# Reading a nanobody interface on an Aeromicrobium MIP18 family-like domain

Target, MIP18 family-like domain-containing protein (*Aeromicrobium*): MAVALRDVPDPCMVAAGAPTSIVDLGLVDAVDVVDGCARVVVTLTEPGCPFTHHIIEEVTEAALAIDGVSSVEVSPRWAPLWTEARATAEGRRTLDLARARIGGPRP
Binder, starting nanobody: QVQLVESGGGLVQAGGSLRLSCAASGSSRRYGIEGWYRQAPGKQRELVAAIFSYGGTIYADSVKGRFTLSRDNAKNTVYLQMNSLKPEDTAVYYCNVWSLGGYWGQGTQVTVSS

This is the structural model for those sequences.
Amino acid sequence: MAVALRDVPDPCMVAAGAPTSIVDLGLVDAVDVVDGCARVVVTLTEPGCPFTHHIIEEVTEAALAIDGVSSVEVSPRWAPLWTEARATAEGRRTLDLARARIGGPRP
Amino acid sequence: QVQLVESGGGLVQAGGSLRLSCAASGSSRRYGIEGWYRQAPGKQRELVAAIFSYGGTIYADSVKGRFTLSRDNAKNTVYLQMNSLKPEDTAVYYCNVWSLGGYWGQGTQVTVSS
């Protein structure tokens, strides 16, 4: 499950020019699979994020691709507020790259 | 491994159209997101348009209504149709495929003259 969700990028980071896995940003709070139903709880980085539906749909598609999963329920949360401390080392490096891309790309 | 082949850039007069293509090939046909970014001289790289694997799209506000992103799954190709081009659209356009570790194309120059 966690490996499959690694392919889901955070849409806000996509918009910032630095696509980053929701796993590496620490957005996945809980994952449970019971009788072929996957339940995934995700924390969103901003309240009222206009891209919420993209992350729900992408998580749903990624989870359905796993053998033994026949249905998916994704529950978004905005509390407690996301902080950078939740990111893995890889996620933090990608956040730093996003800040650098705001200042310009490097070949 | 994903290989990206970009095409369609060039010089065009304001009000004109161009169609950019990004063909992706490799060992995996599954993509988390594909899209186009652009960077003008002295400016930051910005998202132009992206398409998620489920089919949803994001467009930058500056291009909404003028640019259309589409995907041909049979050819593993993403197209950016750019209509009503303006001089401020002048930039290097980069194709991006994320789900395989963030592949970027080499970039294609689009120049819009008035």

The target site mixes two characters. Pro9, Pro11, Val14 and Ala15 offer a nonpolar surface, while Glu57, Glu58 and Glu61 form an acidic stretch of helix, with His54 and Phe51 nearby. The starting binder meets it mostly through its second loop (CDR2), helped by Ile33 in the first (CDR1), Trp98 in the third (CDR3), and framework residues Tyr37 and Leu47.

No binding was measured here: every structure and every effect is a prediction. Residues are numbered sequentially along each chain. The first baseline is the starting binder; a mutant replaces it only if its predicted binding is better.

## The second loop, beside His54 and the acidic helix

Do p.Gly56Lys and p.Thr57Ser together strengthen the binding of the binder to the target? No, predicted binding gets much weaker. In the baseline, both CDR2 residues only graze the target's His54. The mutant's contacts cannot be placed reliably. Lysine is far bulkier than glycine, which may disturb a close fit, but the pair cannot be separated.

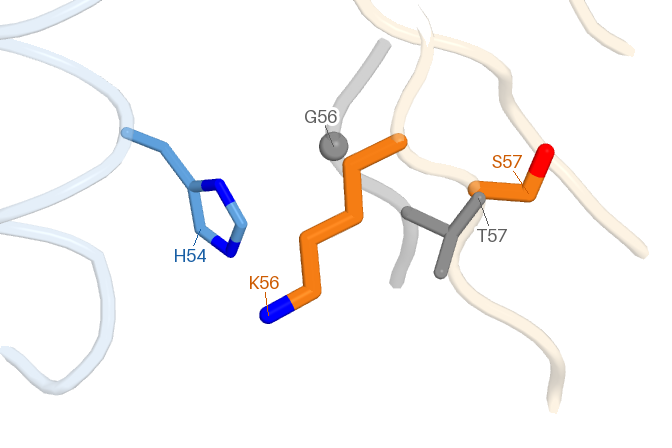
Close-up of p.Gly56Lys and p.Thr57Ser near the target's His54, with the old side chains in gray, the new ones in orange and the target's residues in blue. Only one of the repeated predictions is pictured each time, with dashes for its possible hydrogen bonds; a bond that most other predictions lack is treated as absent in the text.

Would p.Phe52Lys with p.Thr57Ile likely compromise the hold of the binder on the target? Yes, the predicted hold suffers badly. Phe52, in CDR2, lies against the target's Pro11, His54 and Glu58; Thr57 touches His54 lightly. No dependable contacts emerge for the replacements. Lysine could attract Glu58, yet it gives up an aromatic face beside Pro11, a likely cost.

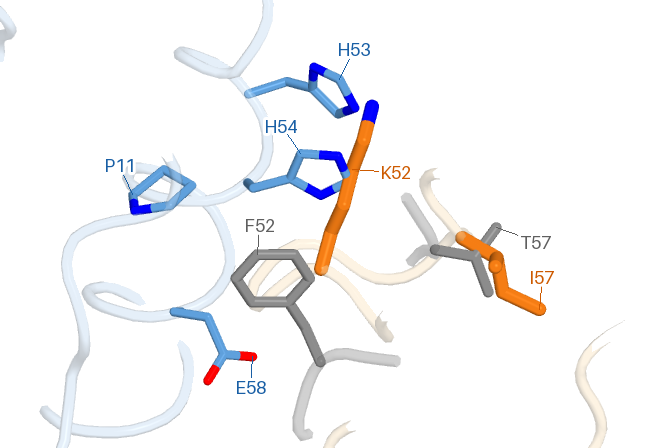
Close-up of p.Phe52Lys and p.Thr57Ile, laid onto the earlier design's pose, with the target's Pro11, His53, His54 and Glu58.

Up, down, or flat: how does the mutant with p.Arg30Pro and p.Tyr54Ser affect binding? Down, by prediction. Arg30, in CDR1, has no steady target contact before or after. Tyr54, in CDR2, hydrogen-bonds to the target's His54 and rests against His54, Glu57 and Glu58, while its backbone bonds to Glu58 and Glu61. Ser54 keeps hydrogen bonds to Glu58 only. The smaller side chain probably covers too little surface, though Pro30 may contribute.

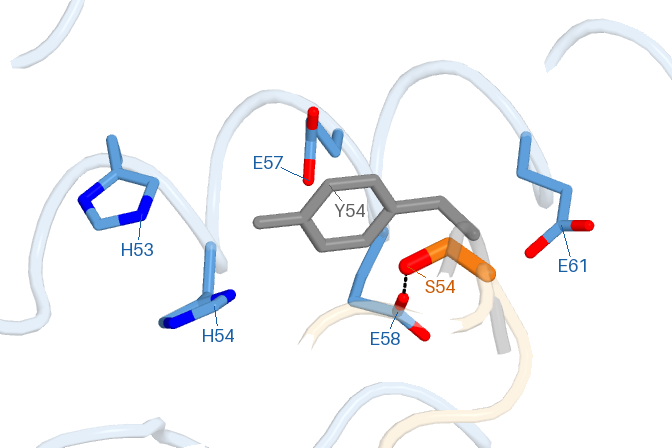
Close-up of p.Tyr54Ser with the target's His53, His54, Glu57, Glu58 and Glu61.

Is binding lost with p.Ser53Asp and p.Tyr54Ser? Yes, predicted binding declines. The baseline's Ser53 hydrogen-bonds to the target's Glu58 through its backbone, and to Glu58 and Glu61 through its side chain. Next to it, Tyr54 makes its broad contact with His54 and the helix. Neither new residue has a trustworthy placement. Asp53 brings negative charge to an acidic surface, so repulsion is a reasonable inference, alongside the loss of the tyrosine ring.

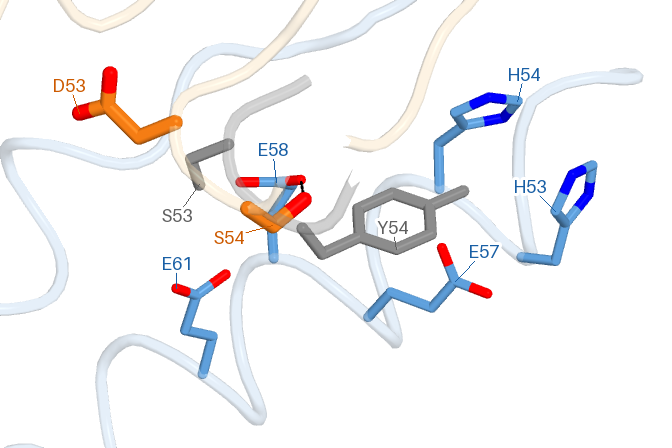
Close-up of p.Ser53Asp and p.Tyr54Ser with the target's His53, His54, Glu57, Glu58 and Glu61.

## Between the first loop and the acidic helix

How do the p.Arg30Thr and p.Gly32Asp substitutions alter the interaction between the binder and the target? The interaction is greatly diminished, according to the model. Both sit in CDR1. Arg30 has no lasting contact in the baseline, and Gly32 just reaches the target's Asp7 and Glu58. The mutant's own contacts remain unclear. Putting an aspartate near two acidic residues, while removing a positive charge, probably works against attraction.

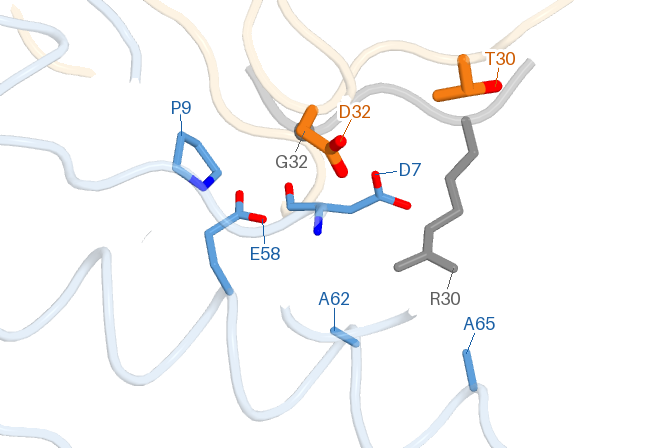
Close-up of p.Arg30Thr and p.Gly32Asp with the target's Asp7, Pro9, Glu58, Ala62 and Ala65.

I'd be very thankful if you could tell me whether the mutant with p.Ser53Val and p.Ile58Trp loses or gains affinity relative to the baseline. It loses a great deal of predicted affinity. Ser53 supplies hydrogen bonds to the target's Glu58 and Glu61, and Ile58, also in CDR2, nestles against Phe51 and His54. The new contacts are not resolved. Valine's side chain cannot hydrogen-bond, and tryptophan is much larger than isoleucine; either could plausibly hurt.

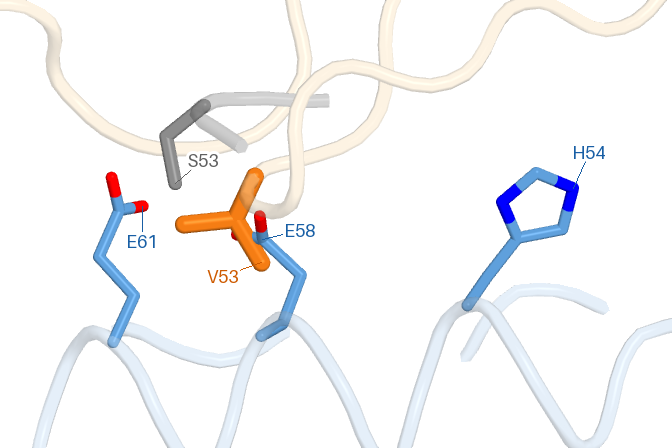
Close-up of p.Ser53Val, laid onto the earlier design's pose, with the target's His54, Glu58 and Glu61.

Do p.Gly32Lys and p.Gly56Thr strengthen the binding of the binder to the target? No, predicted binding gets much weaker. Gly32 makes slight contact with the target's Asp7 and Glu58, and Gly56 with His54. The model offers no reliable position for either replacement. Lys32 has the charge to suit its acidic neighbors, so charge alone does not explain the result; added bulk at two glycines may matter more.

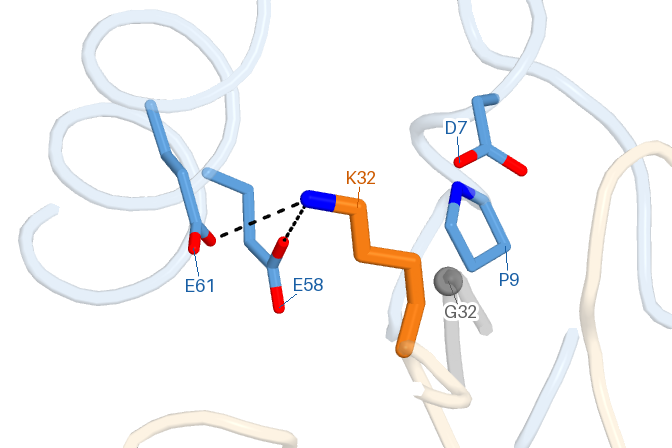
Close-up of p.Gly32Lys with the target's Asp7, Pro9, Glu58 and Glu61.

Would p.Phe52Thr with p.Ser99Asn likely compromise the hold of the binder on the target? Yes, and severely, the prediction says. Phe52 covers the target's Pro11, His54 and Glu58, whereas Ser99, in CDR3, makes only glancing contact with Asp7. The mutant's contacts stay uncertain. Threonine is smaller and has no aromatic ring, so lost coverage is a likely factor, with Asn99's share unknown.

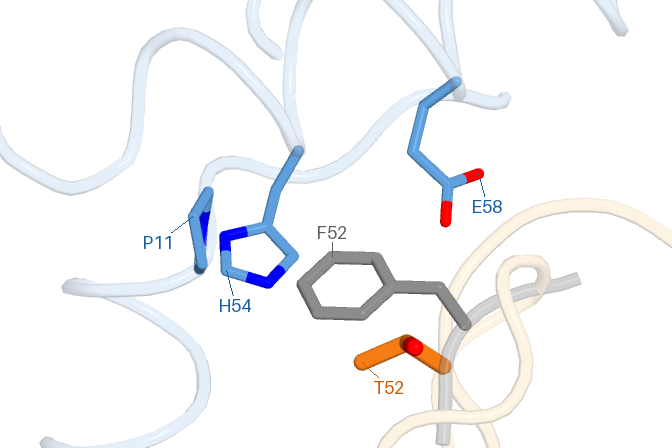
Close-up of p.Phe52Thr with the target's Pro11, His54 and Glu58.

Up, down, or flat: how does the mutant with p.Phe52Asn and p.Ser53Arg affect binding? Down, and far down, in the model. The baseline pairs Phe52's nonpolar contact with Ser53's hydrogen bonds to the target's Glu58 and Glu61. Afterward, neither position has contacts that can be trusted. Arginine's positive charge should suit the glutamates, but any such benefit evidently does not offset the combined change. Asn52 is polar and probably a poor match for Pro11.

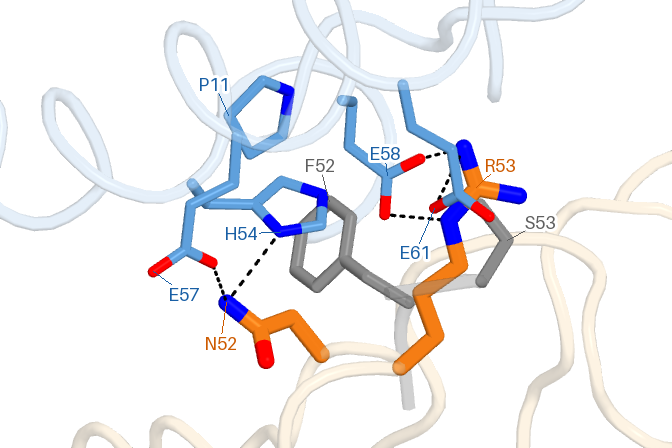
Close-up of p.Phe52Asn and p.Ser53Arg with the target's Pro11, His54, Glu57, Glu58 and Glu61.

Is binding lost with p.Ile33Asn and p.Tyr54Asn? Yes, predicted binding declines. Ile33, in CDR1, sits against the target's Pro9 and Val14, and Tyr54 engages His54 and the acidic helix. What the asparagines touch is left open. Both are polar and smaller than tyrosine, so reduced coverage around Tyr54 is one likely reason; the separate effect at position 33 is unknown.

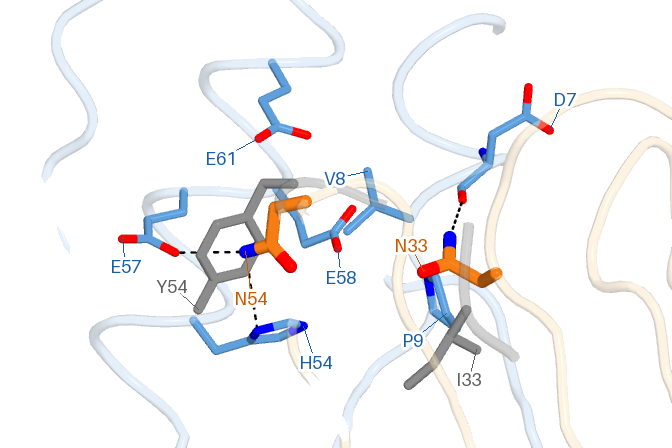
Close-up of p.Ile33Asn and p.Tyr54Asn with the target's Asp7, Val8, Pro9, His54, Glu57, Glu58 and Glu61.

How do the p.Phe52Thr and p.Ser53Thr substitutions alter the interaction between the binder and the target? The interaction is strongly diminished in the prediction. Phe52 again gives up its contact with the target's Pro11, His54 and Glu58. Thr53 retains a hydroxyl group like Ser53's, but its contacts with Glu58 and Glu61 are not established. The missing aromatic ring likely weighs here, though threonine's extra bulk at position 53 could too.

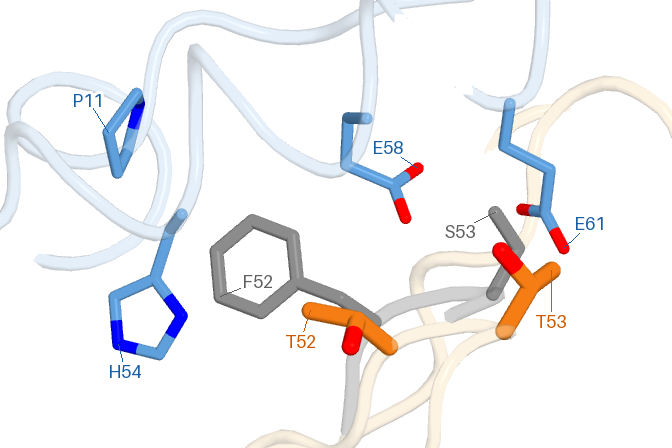
Close-up of p.Phe52Thr and p.Ser53Thr, laid onto the earlier design's pose, with the target's Pro11, His54, Glu58 and Glu61.

## Loop edges and the Phe51 side

I'd be very thankful if you could tell me whether the mutant with p.Gly56Asn and p.Gly101Arg loses or gains affinity relative to the baseline. It loses much of its predicted affinity. Gly56 lightly meets the target's His54; Gly101, in CDR3, has no steady contact. The modeled mutant gives no firm replacement contacts. Both changes swap a glycine for something larger, which may strain the fit, but the contacts do not settle the cause.

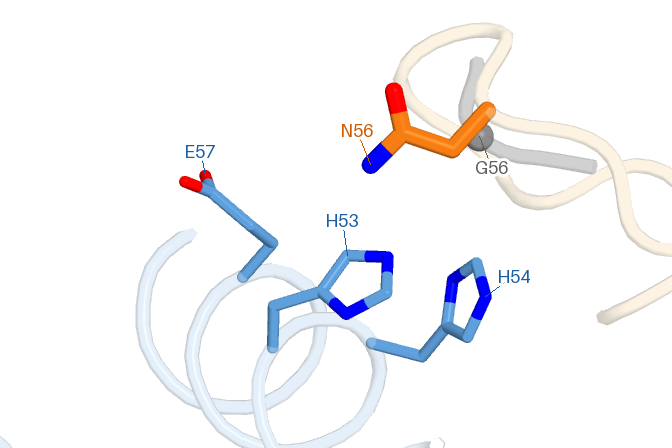
Close-up of p.Gly56Asn, laid onto the earlier design's pose, with the target's His53, His54 and Glu57.

Do p.Arg30Asn and p.Ile58Glu strengthen the binding of the binder to the target? No, predicted binding gets much weaker. Arg30 lacks a steady partner, while Ile58 lies against the target's Phe51 and His54. The new side chains have no settled contacts. Glutamate puts a charge where a nonpolar side chain met Phe51, a probable mismatch.

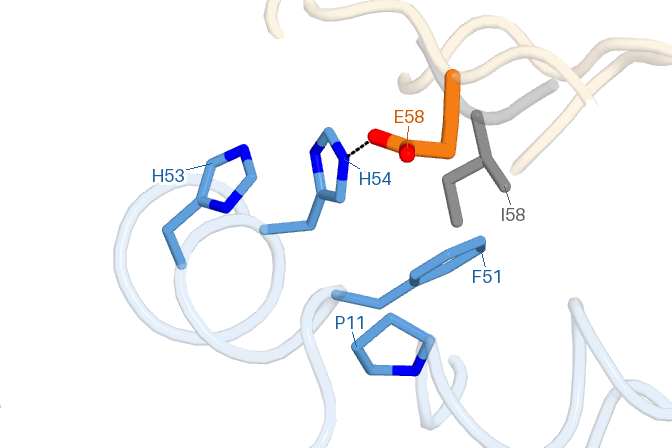
Close-up of p.Ile58Glu with the target's Pro11, Phe51, His53 and His54.

Would p.Phe52Lys with p.Thr57Lys likely compromise the hold of the binder on the target? Yes, the hold is predicted to weaken sharply. Phe52 loses its established place against the target's Pro11, His54 and Glu58, and Thr57 its light touch on His54. Where the lysines go is uncertain. Two positive charges near an acidic helix sound helpful, but they probably do not replace the aromatic contact.

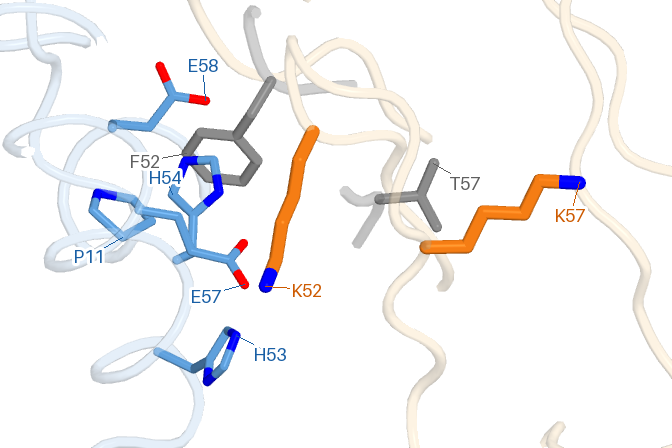
Close-up of p.Phe52Lys and p.Thr57Lys with the target's Pro11, His53, His54, Glu57 and Glu58.

## The first and third loops, around Pro9 and Asp7

Up, down, or flat: how does the mutant with p.Ile33Ser and p.Leu100Gly affect binding? Up, by prediction. Ser33 touches the target's Pro9 and Val14 more lightly than Ile33 does. In CDR3, Leu100 has no steady contact, but Gly100's backbone hydrogen-bonds to Asp7. Elsewhere, Tyr37 gains contact with Pro19, Phe52 with Val14, and Trp98 hydrogen-bonds to the backbone of Arg6. These additions may outweigh the lighter touch at position 33. Both mutations carry forward into the new baseline.

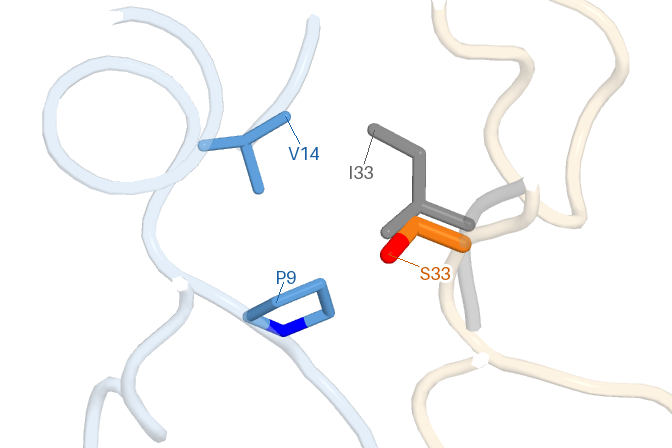
Close-up of p.Ile33Ser with the target's Pro9 and Val14.

Is binding lost with p.Arg29Tyr and p.Phe52Tyr? Yes, predicted binding declines steeply. In the new baseline, Arg29, in CDR1, forms a salt bridge with the target's Asp7, and Phe52 covers Pro9, Pro11, Val14, His54 and Glu58. The mutant's contacts are indistinct. Tyrosine cannot replace arginine's positive charge, a likely loss. Tyr52 keeps an aromatic ring but adds a polar hydroxyl, and its own effect is not isolated.

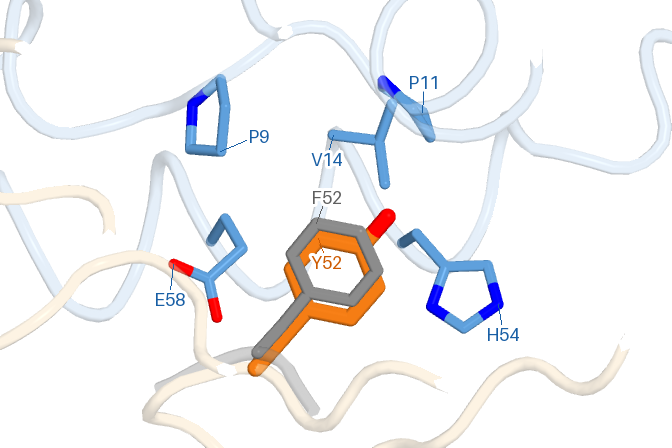
Close-up of p.Phe52Tyr with the target's Pro9, Pro11, Val14, His54 and Glu58.

How do the p.Phe52His and p.Gly100Leu substitutions alter the interaction between the binder and the target? The interaction is predicted to be heavily diminished. Phe52's broad nonpolar contact and Gly100's backbone hydrogen bond to the target's Asp7 are both without a reliable successor. Histidine is aromatic but more polar than phenylalanine, perhaps a poorer match for Pro9, Pro11 and Val14. Leu100 restores the starting residue, so its share remains open.

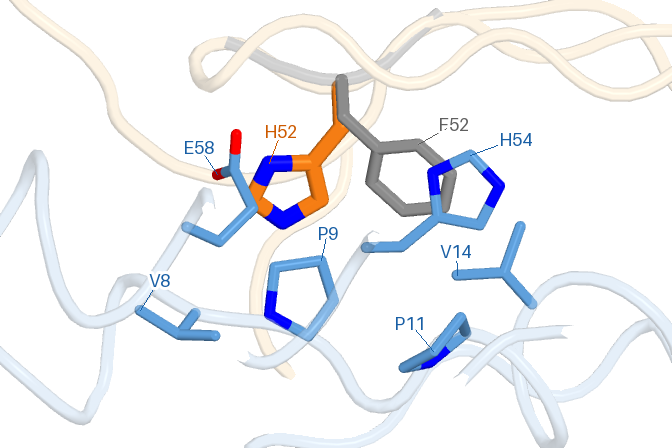
Close-up of p.Phe52His, laid onto the earlier design's pose, with the target's Val8, Pro9, Pro11, Val14, His54 and Glu58.

I'd be very thankful if you could tell me whether the mutant with p.Trp98Phe and p.Gly102Ser loses or gains affinity relative to the baseline. It gains affinity, by a large predicted margin. Phe98, in CDR3, still rests against the target's Asp7, Pro9, Pro19, Thr20 and Ser21, but lacks Trp98's hydrogen bond to the Arg6 backbone. Ser102 adds a faint touch on Pro19, while the binder's Trp104 loses its contact there. The listed contacts do not explain so large a gain; a better fit of the smaller ring is only a possibility. Both mutations join the baseline.

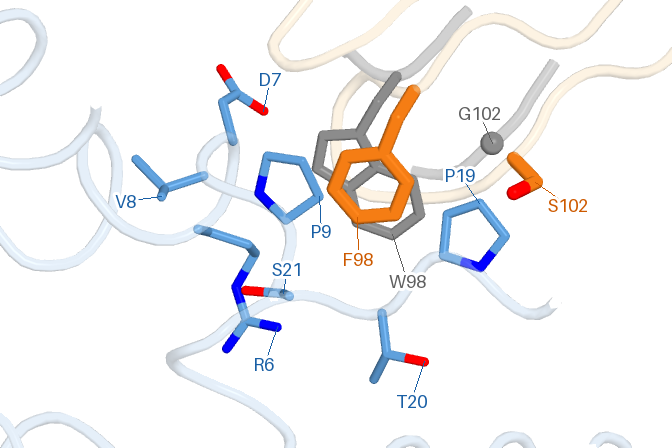
Close-up of p.Trp98Phe and p.Gly102Ser with the target's Arg6, Asp7, Val8, Pro9, Pro19, Thr20 and Ser21.

## The best design and what this target wants

The last baseline is the best design overall, predicted to bind far better than the start. It carries p.Ile33Ser, p.Trp98Phe, p.Leu100Gly and p.Gly102Ser.

Best design: QVQLVESGGGLVQAGGSLRLSCAASGSSRRYGSEGWYRQAPGKQRELVAAIFSYGGTIYADSVKGRFTLSRDNAKNTVYLQMNSLKPEDTAVYYCNVFSGGSYWGQGTQVTVSS

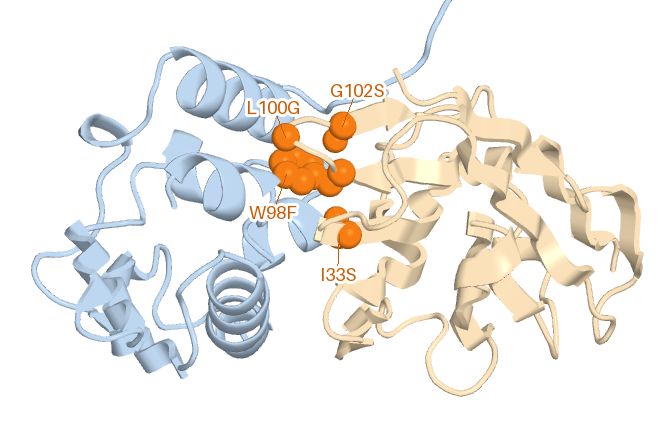
The whole final complex, with the target in pale blue, the binder in pale orange, and the side chains that differ from the start as orange spheres.

The predictions favor keeping Phe52 against the target's Pro9, Pro11 and Val14. Lysine, threonine, asparagine, tyrosine and histidine all fare far worse there, though always alongside another mutation. They also favor Tyr54 as a large aromatic that can hydrogen-bond to His54; serine and asparagine mutants do worse. Ser53 suits the glutamates as a small hydrogen-bonding residue, and Ile58 suits Phe51 as a nonpolar one, again with paired changes leaving some doubt.

Positive charge has a place near the acidic residues: Arg30 forms a salt bridge with Glu61 in the best design. Charge is not enough by itself, however, as the lysine mutants at positions 32 and 52 suggest. Gly32 and Gly56 are best left small on this evidence.

In CDR3, phenylalanine at 98 and glycine at 100 belong to the best design, the latter placing a backbone hydrogen bond on Asp7. Serine is acceptable at 33 in that setting. Because these mutations arrive in pairs, their individual value stays open. What to avoid, on these predictions, is trading Phe52 or Tyr54 for small polar residues, adding negative charge beside the acidic helix, or crowding the CDR glycines.